Designing a minibinder against a bacterial PTS family cellobiose porter component IIA

Target sequence: MDEKVLEVCFQIITYVGTAKSMYIDAIQLAKQGEFEQAKDRIKQGEEAFVQGHNAHHSLLTKEMNGALSQTGLLLMHAEDQLMSAEGFRTIAEEFIAVYKRFEEGK

Starting binder, 64 residues: NLANEPVDEGVAAAVESWSDEDLDKALAILERIAKELAEKGLTAGVEAALSLIRVVQEQKRRNQ

Folding the sequences together gives this model.
Amino acid sequence: MDEKVLEVCFQIITYVGTAKSMYIDAIQLAKQGEFEQAKDRIKQGEEAFVQGHNAHHSLLTKEMNGALSQTGLLLMHAEDQLMSAEGFRTIAEEFIAVYKRFEEGK
Amino acid sequence: NLANEPVDEGVAAAVESWSDEDLDKALAILERIAKELAEKGLTAGVEAALSLIRVVQEQKRRNQ
């Protein structure tokens, strides 16, 4: 199995997993009324996401197609985690807005 | 709250057919990634990498 492709797949999964965790944490911070910390946590998550996204892009710009067939399930999983993390960020931002309006309406 | 994260079943499924050699490559890569995440202060990322290490180690045990 190509070690470079394998490394990129795990880089995507771990950095994107970091981003998703931070987006979930941002929702919890907003639930506690910590809106500035929640916003900062979203930003931290986006920084981690960019690392995973860049790793994925570097794979797509190389002629590694022959090696990709050996890691096909892992790469497919890494790609659906990228899409999932973008969804989690959007949802987390909406929940921050919702909890902020609740706090303002007390 | 990565310490309570469920097993990454996508990774678990992907590694089920891998040789011990490829599982060892995965462990070495994940250990390097965990170190990099620790150097960046990304504690949640370190826990994610350790969780994946456990998934790969479990597959090695099943292969024995």

The site is largely helical. Initially, binder helix 2 lies along target Glu3 to Tyr15, covering Phe10, while helix 1 meets target Ile13, Leu73, Leu74 and His77. All structures and binding effects here are computed, not measured.

Each variant is made from, and compared with, the best design so far, called the reference. Residues belong to the binder unless marked as the target's.

1. How do A14V and I29F change predicted affinity? Ala14 rests against target Leu73 and Leu74, and Ile29 against target Glu3, Leu6, Glu7 and Phe10. Result: Predicted affinity falls sharply. No reliable binding pose emerges, perhaps because one or both larger side chains crowd the interface.

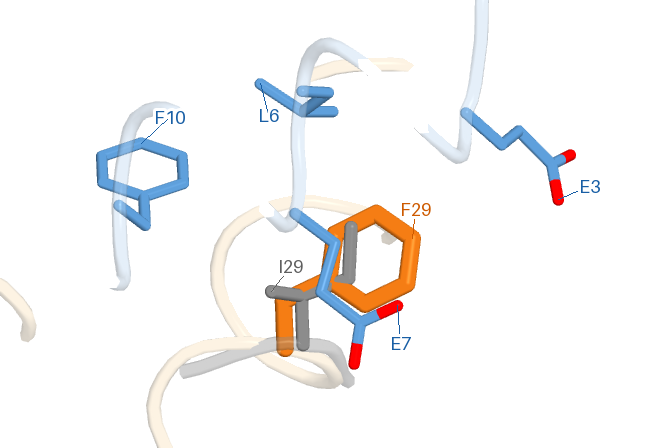
I29F near target Glu3, Leu6, Glu7 and Phe10, with the old side chain gray, the new one orange and target residues blue. Only one of the repeated predictions is pictured each time, with dashes for its possible hydrogen bonds; a bond that most other predictions lack is treated as absent in the text.

2. True or false: the N1H, A26S variant is predicted to bind less tightly than the reference. Terminal Asn1 has no stable contact; Ala26 in helix 2 touches target Phe10. Result: False; it is predicted to bind more tightly and becomes the reference. Ser26, still small, stays against target Phe10, while His1 grazes target Asp25, Gln28 and Gln32. Either mutation could be responsible.

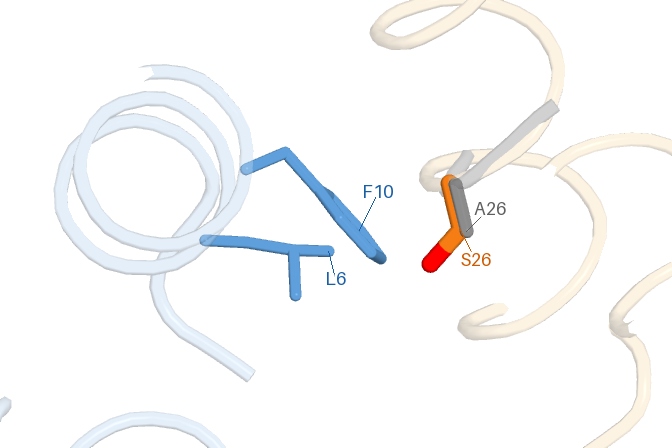
A26S beside target Leu6 and Phe10.

3. Can the R32E, E36M, L37A variant out-bind the reference? In helix 2, Arg32 brushes target Glu3 and Glu7, Glu36 hydrogen-bonds to target Tyr15, and Leu37 packs against that tyrosine. Result: No, predicted binding falls far short. Glu32 and Ala37 lack stable contacts, and Met36 only skims the tyrosine. Loosening the hold on this ring is a likely cost.

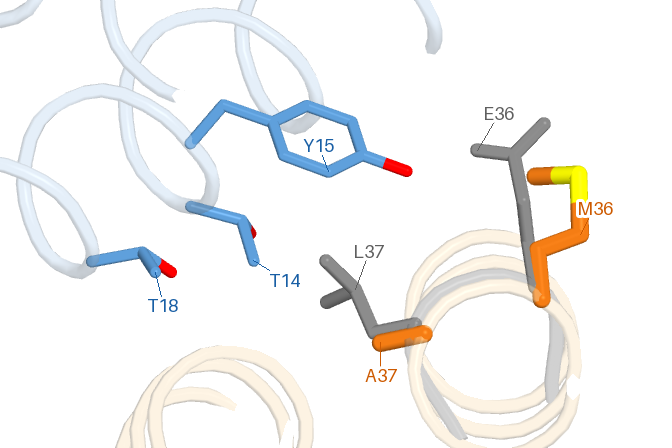
L37A and E36M near target Thr14, Tyr15 and Thr18.

4. Do V7N and A48L improve predicted binding? Neither Val7 in helix 1 nor Ala48 in helix 3 consistently touches the target. Result: Yes, predicted binding improves, and both are kept. Asn7 meets target Ile13 and Gln81 and replaces Asp8 as hydrogen-bond partner to target His77. Leu48 covers target Thr14 and Gly17, plausibly filling the space that glycine leaves. Both may contribute.

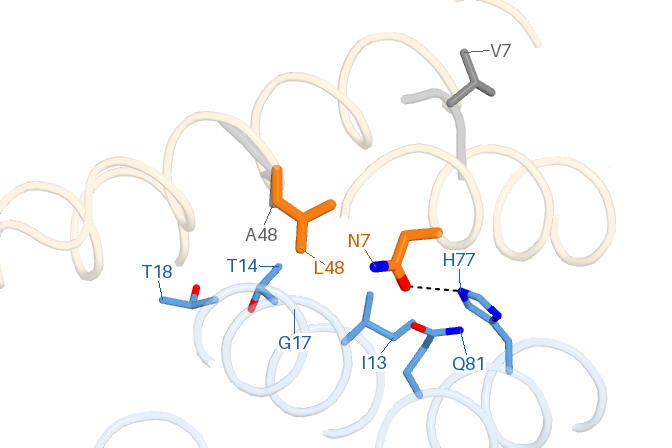
V7N and A48L near target Ile13, Thr14, Gly17, His77 and Gln81, with the old binder overlaid on the new pose.

5. What is the verdict on I33L and L48Y? Ile33 in helix 2 contacts target Phe10, Gln11 and Thr14; Leu48 covers target Thr14 and Gly17. Result: Unfavourable, with much weaker predicted binding. Both positions keep their partners, and Tyr48 adds target Ile13, but Asn7 loses its contacts. The bulky ring may displace it.

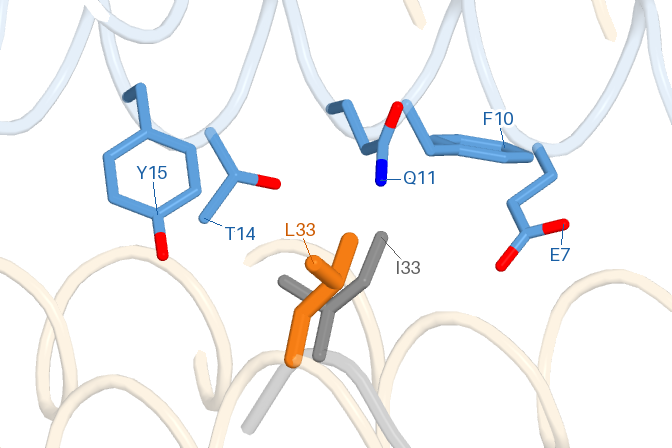
I33L beside target Phe10, Gln11 and Thr14.

6. Up, down or flat: where do L2F and K25T take predicted binding? Leu2 has no regular partner; Lys25 in helix 2 hydrogen-bonds to the backbone of target Met1. Result: Predicted binding goes down. Phe2 gains no contact, and Thr25 leans on target Glu3, probably too short to make lysine's bond.

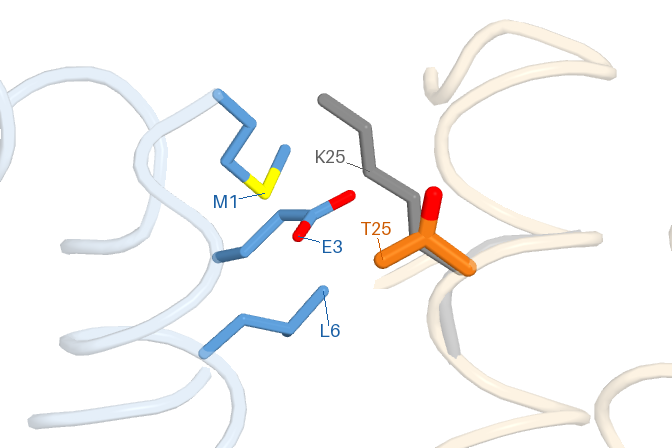
K25T near target Met1, Glu3 and Leu6.

7. What happens to predicted affinity with A14R and L48R? Ala14 faces target Leu73 and Leu74, and Leu48 faces target Thr14 and Gly17. Result: Predicted affinity drops steeply. The binder cannot be placed with confidence. Long, charged arginines probably suit one or both packing sites poorly.

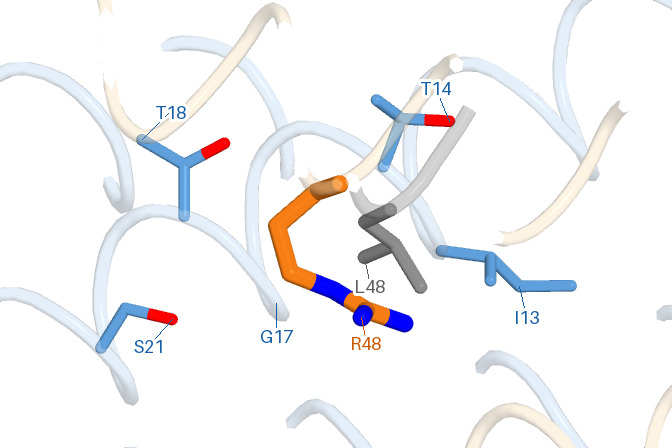
L48R near target Ile13, Thr14 and Gly17.

8. True or false: P6E with E31K weakens predicted binding. Pro6 in helix 1 grazes target His77 and Gln81; Glu31 in helix 2 has no stable contact. Result: False; predicted binding tightens, and this becomes the reference. Glu6 forms a salt bridge with target Lys20 and a hydrogen bond to target Gln81. These may explain the gain, though Lys31 could help without touching the target.

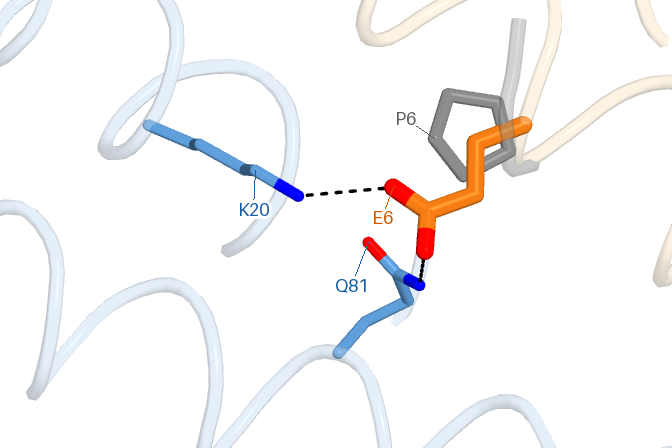
P6E beside target Lys20 and Gln81.

9. Can the E9R, L37N, K40A variant beat the reference? Glu9 has no lasting contact, while Leu37 packs against target Tyr15 and Lys40 hydrogen-bonds to it. Result: No, its predicted binding falls short. Arg9 and Ala40 find no partner, Asn37 only brushes target Thr14 and Tyr15, and Glu36 loses its bond. A looser grip on the tyrosine is the likely cause.

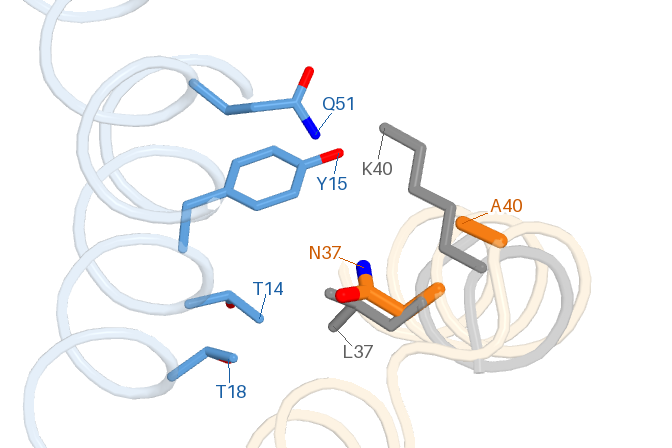
L37N and K40A near target Tyr15, Thr18 and Gln51.

10. Is predicted binding better with L2P and L37N? Leu2 in helix 1 lacks a partner; Leu37 lies against target Tyr15. Result: No, predicted binding declines. Pro2 makes no stable contact and Asn37 only faint ones. His1 gains target Ile24 and Asp25, apparently too little to offset Glu36 losing target Tyr15 and Leu42 losing target Thr18.

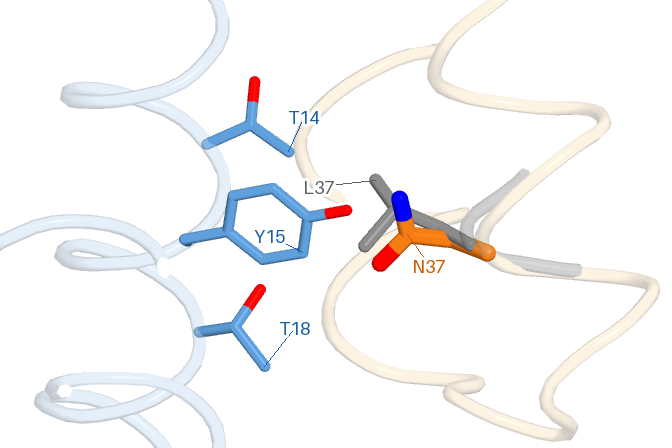
L37N beside target Thr14, Tyr15 and Thr18.

11. What is the verdict on L30E and L37N? These helix 2 leucines rest on target Phe10 and Tyr15, respectively. Result: Unfavourable, with far weaker predicted binding. Both packing contacts survive, Glu30 hydrogen-bonds to target Thr14, and Asn37 bonds to target Tyr15 in place of Lys40. The contacts alone do not explain the drop.

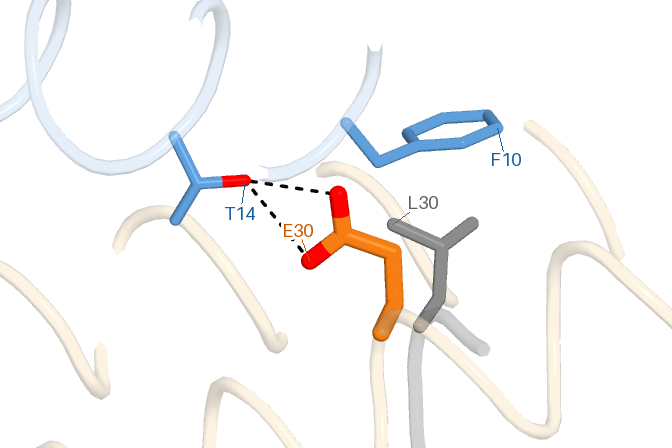
L30E beside target Phe10 and Thr14.

12. Up, down or flat: how do G10S and I33S affect predicted binding? Gly10 in helix 1 skims target His77; Ile33 contacts target Phe10, Gln11 and Thr14. Result: Down, in the prediction. Ser10 hydrogen-bonds to the histidine, but Ser33 loses isoleucine's contacts. The lost nonpolar packing probably outweighs the new bond.

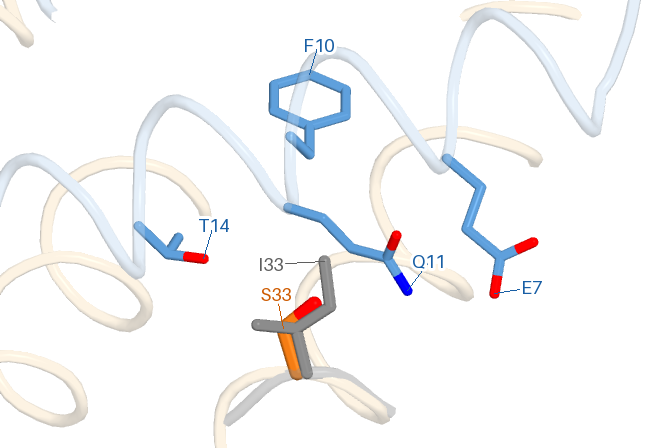
I33S near target Phe10, Gln11 and Thr14.

13. How does predicted affinity respond to D8A, L30E and L37N? Asp8 in helix 1 now lacks a stable contact; the leucines touch target Phe10 and Tyr15. Result: Predicted affinity rises, and all three are kept. Glu30 hydrogen-bonds to target Thr14, Asn37 to target Tyr15, and His1 to target Ser21 and Asp25. Only D8A separates this from variant 11, so it makes the difference in this setting, although Ala8 has no partner. Alanine may stabilise the helix or relieve charge repulsion.

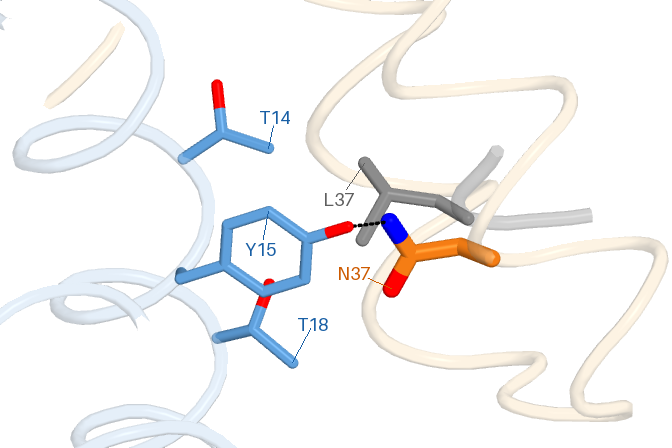
L37N with target Thr14, Tyr15 and Thr18.

14. True or false: N7P with A14M weakens predicted binding. Asn7 hydrogen-bonds to target His77 and the target Ile13 backbone; Ala14 meets target Leu73 and Leu74. Result: True, predicted binding is far weaker. No dependable pose is found. Proline cannot reproduce asparagine's side-chain bonds, and methionine may overfill the space by the leucines.

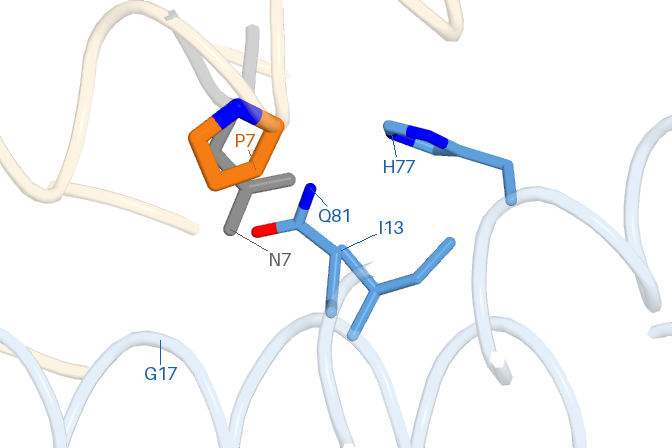
N7P near target Ile13, His77 and Gln81.

15. Can the H1W, N7Q variant out-bind the reference? His1 engages target Ser21, Ile24 and Asp25; Asn7 engages target Ile13, His77 and Gln81. Result: No, it is predicted to fall far short. Trp1 loses histidine's contacts. The longer Gln7 bonds to target His77 and Gln81 but misses the target Ile13 backbone. Either loss could matter.

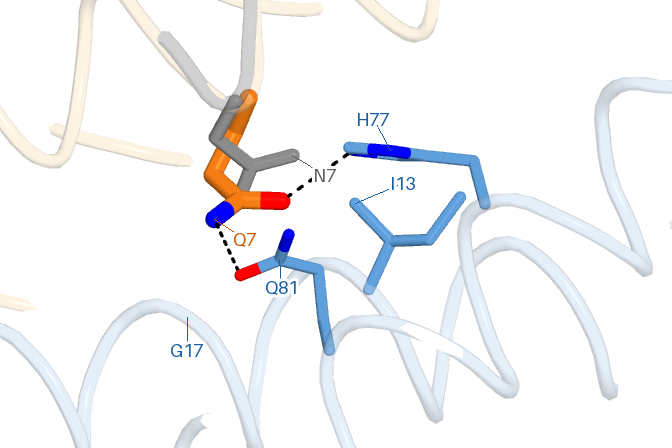
N7Q beside target Ile13, Gly17, His77 and Gln81.

16. Do A14W, K25F and E36I improve predicted binding? Ala14 sits against target Leu73 and Leu74, while Lys25 and Glu36 hydrogen-bond to target Met1 and Tyr15, respectively. Result: No, predicted binding declines greatly. The pose becomes uncertain. Tryptophan is probably too large, and neither of the other new side chains can form those bonds.

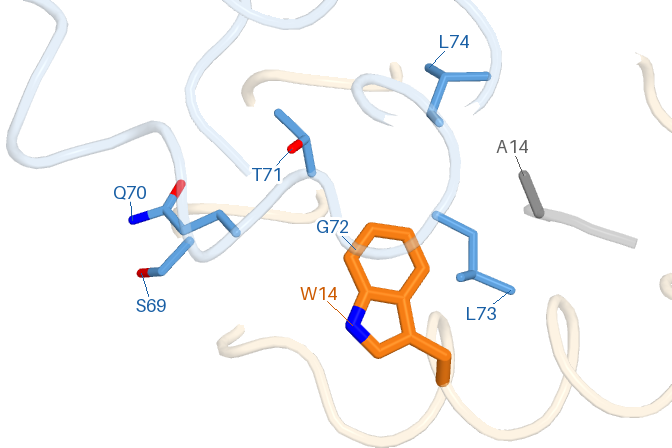
A14W near target Thr71, Leu73 and Leu74, with the variant overlaid on the earlier design's pose.

17. What is the verdict on S26A and A44I? Ser26 touches target Phe10, and Ala44 in helix 3 touches target Met22. Result: Unfavourable, with much weaker predicted binding. Ala26 keeps its partner. Ile44 covers target Thr18 and Met22 while Leu42 loses both, and His1 loses its bond to target Ser21. Crowding by isoleucine is plausible, but removing serine may also count.

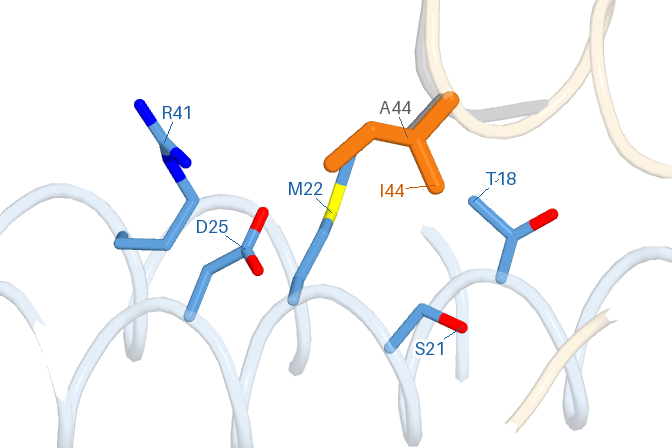
A44I near target Thr18, Ser21 and Met22.

The best design is variant 13, predicted to bind far better than the start. It carries N1H, P6E, V7N, D8A, A26S, L30E, E31K, L37N and A48L.

Final sequence: HLANEENAEGVAAAVESWSDEDLDKSLAIEKRIAKENAEKGLTAGVELALSLIRVVQEQKRRNQ

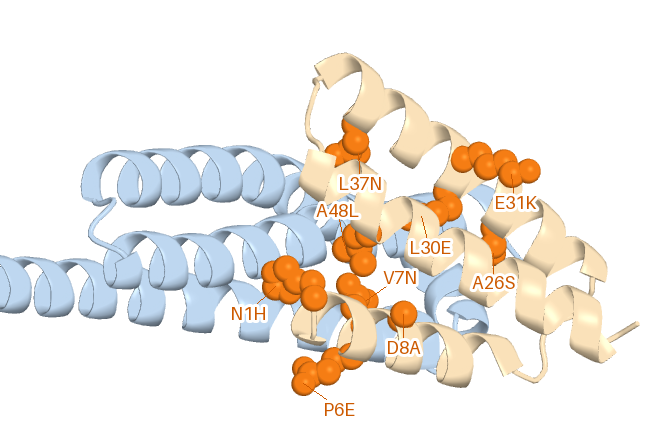
The final complex, with the target pale blue, the binder pale orange and side chains that differ from the start as orange spheres.

What does this target want? The predictions favour moderately sized nonpolar side chains at the centre: Ile29 and Ile33 around target Phe10, and Leu48 over target Thr14 and Gly17. Trp18, never varied, covers target Met1, Leu6 and Leu74. Small residues appear to suit positions 14, 26 and 44.

Around this packing, the predictions favour polar partners: His1 for target Ser21 and Asp25, Asn7 for target His77 and the target Ile13 backbone, Lys25 for the target Met1 backbone, and Glu36 for target Tyr15. Glu6 arrives with a gain, but its salt bridge is not among the final stable contacts. Glu30 and Asn37 are favoured only alongside Ala8.

The predictions argue against adding bulk at 14, 29, 44 or 48, shrinking Ile33, or stripping contacts from target Tyr15. Because the mutations come in groups, these preferences for single positions remain inferences.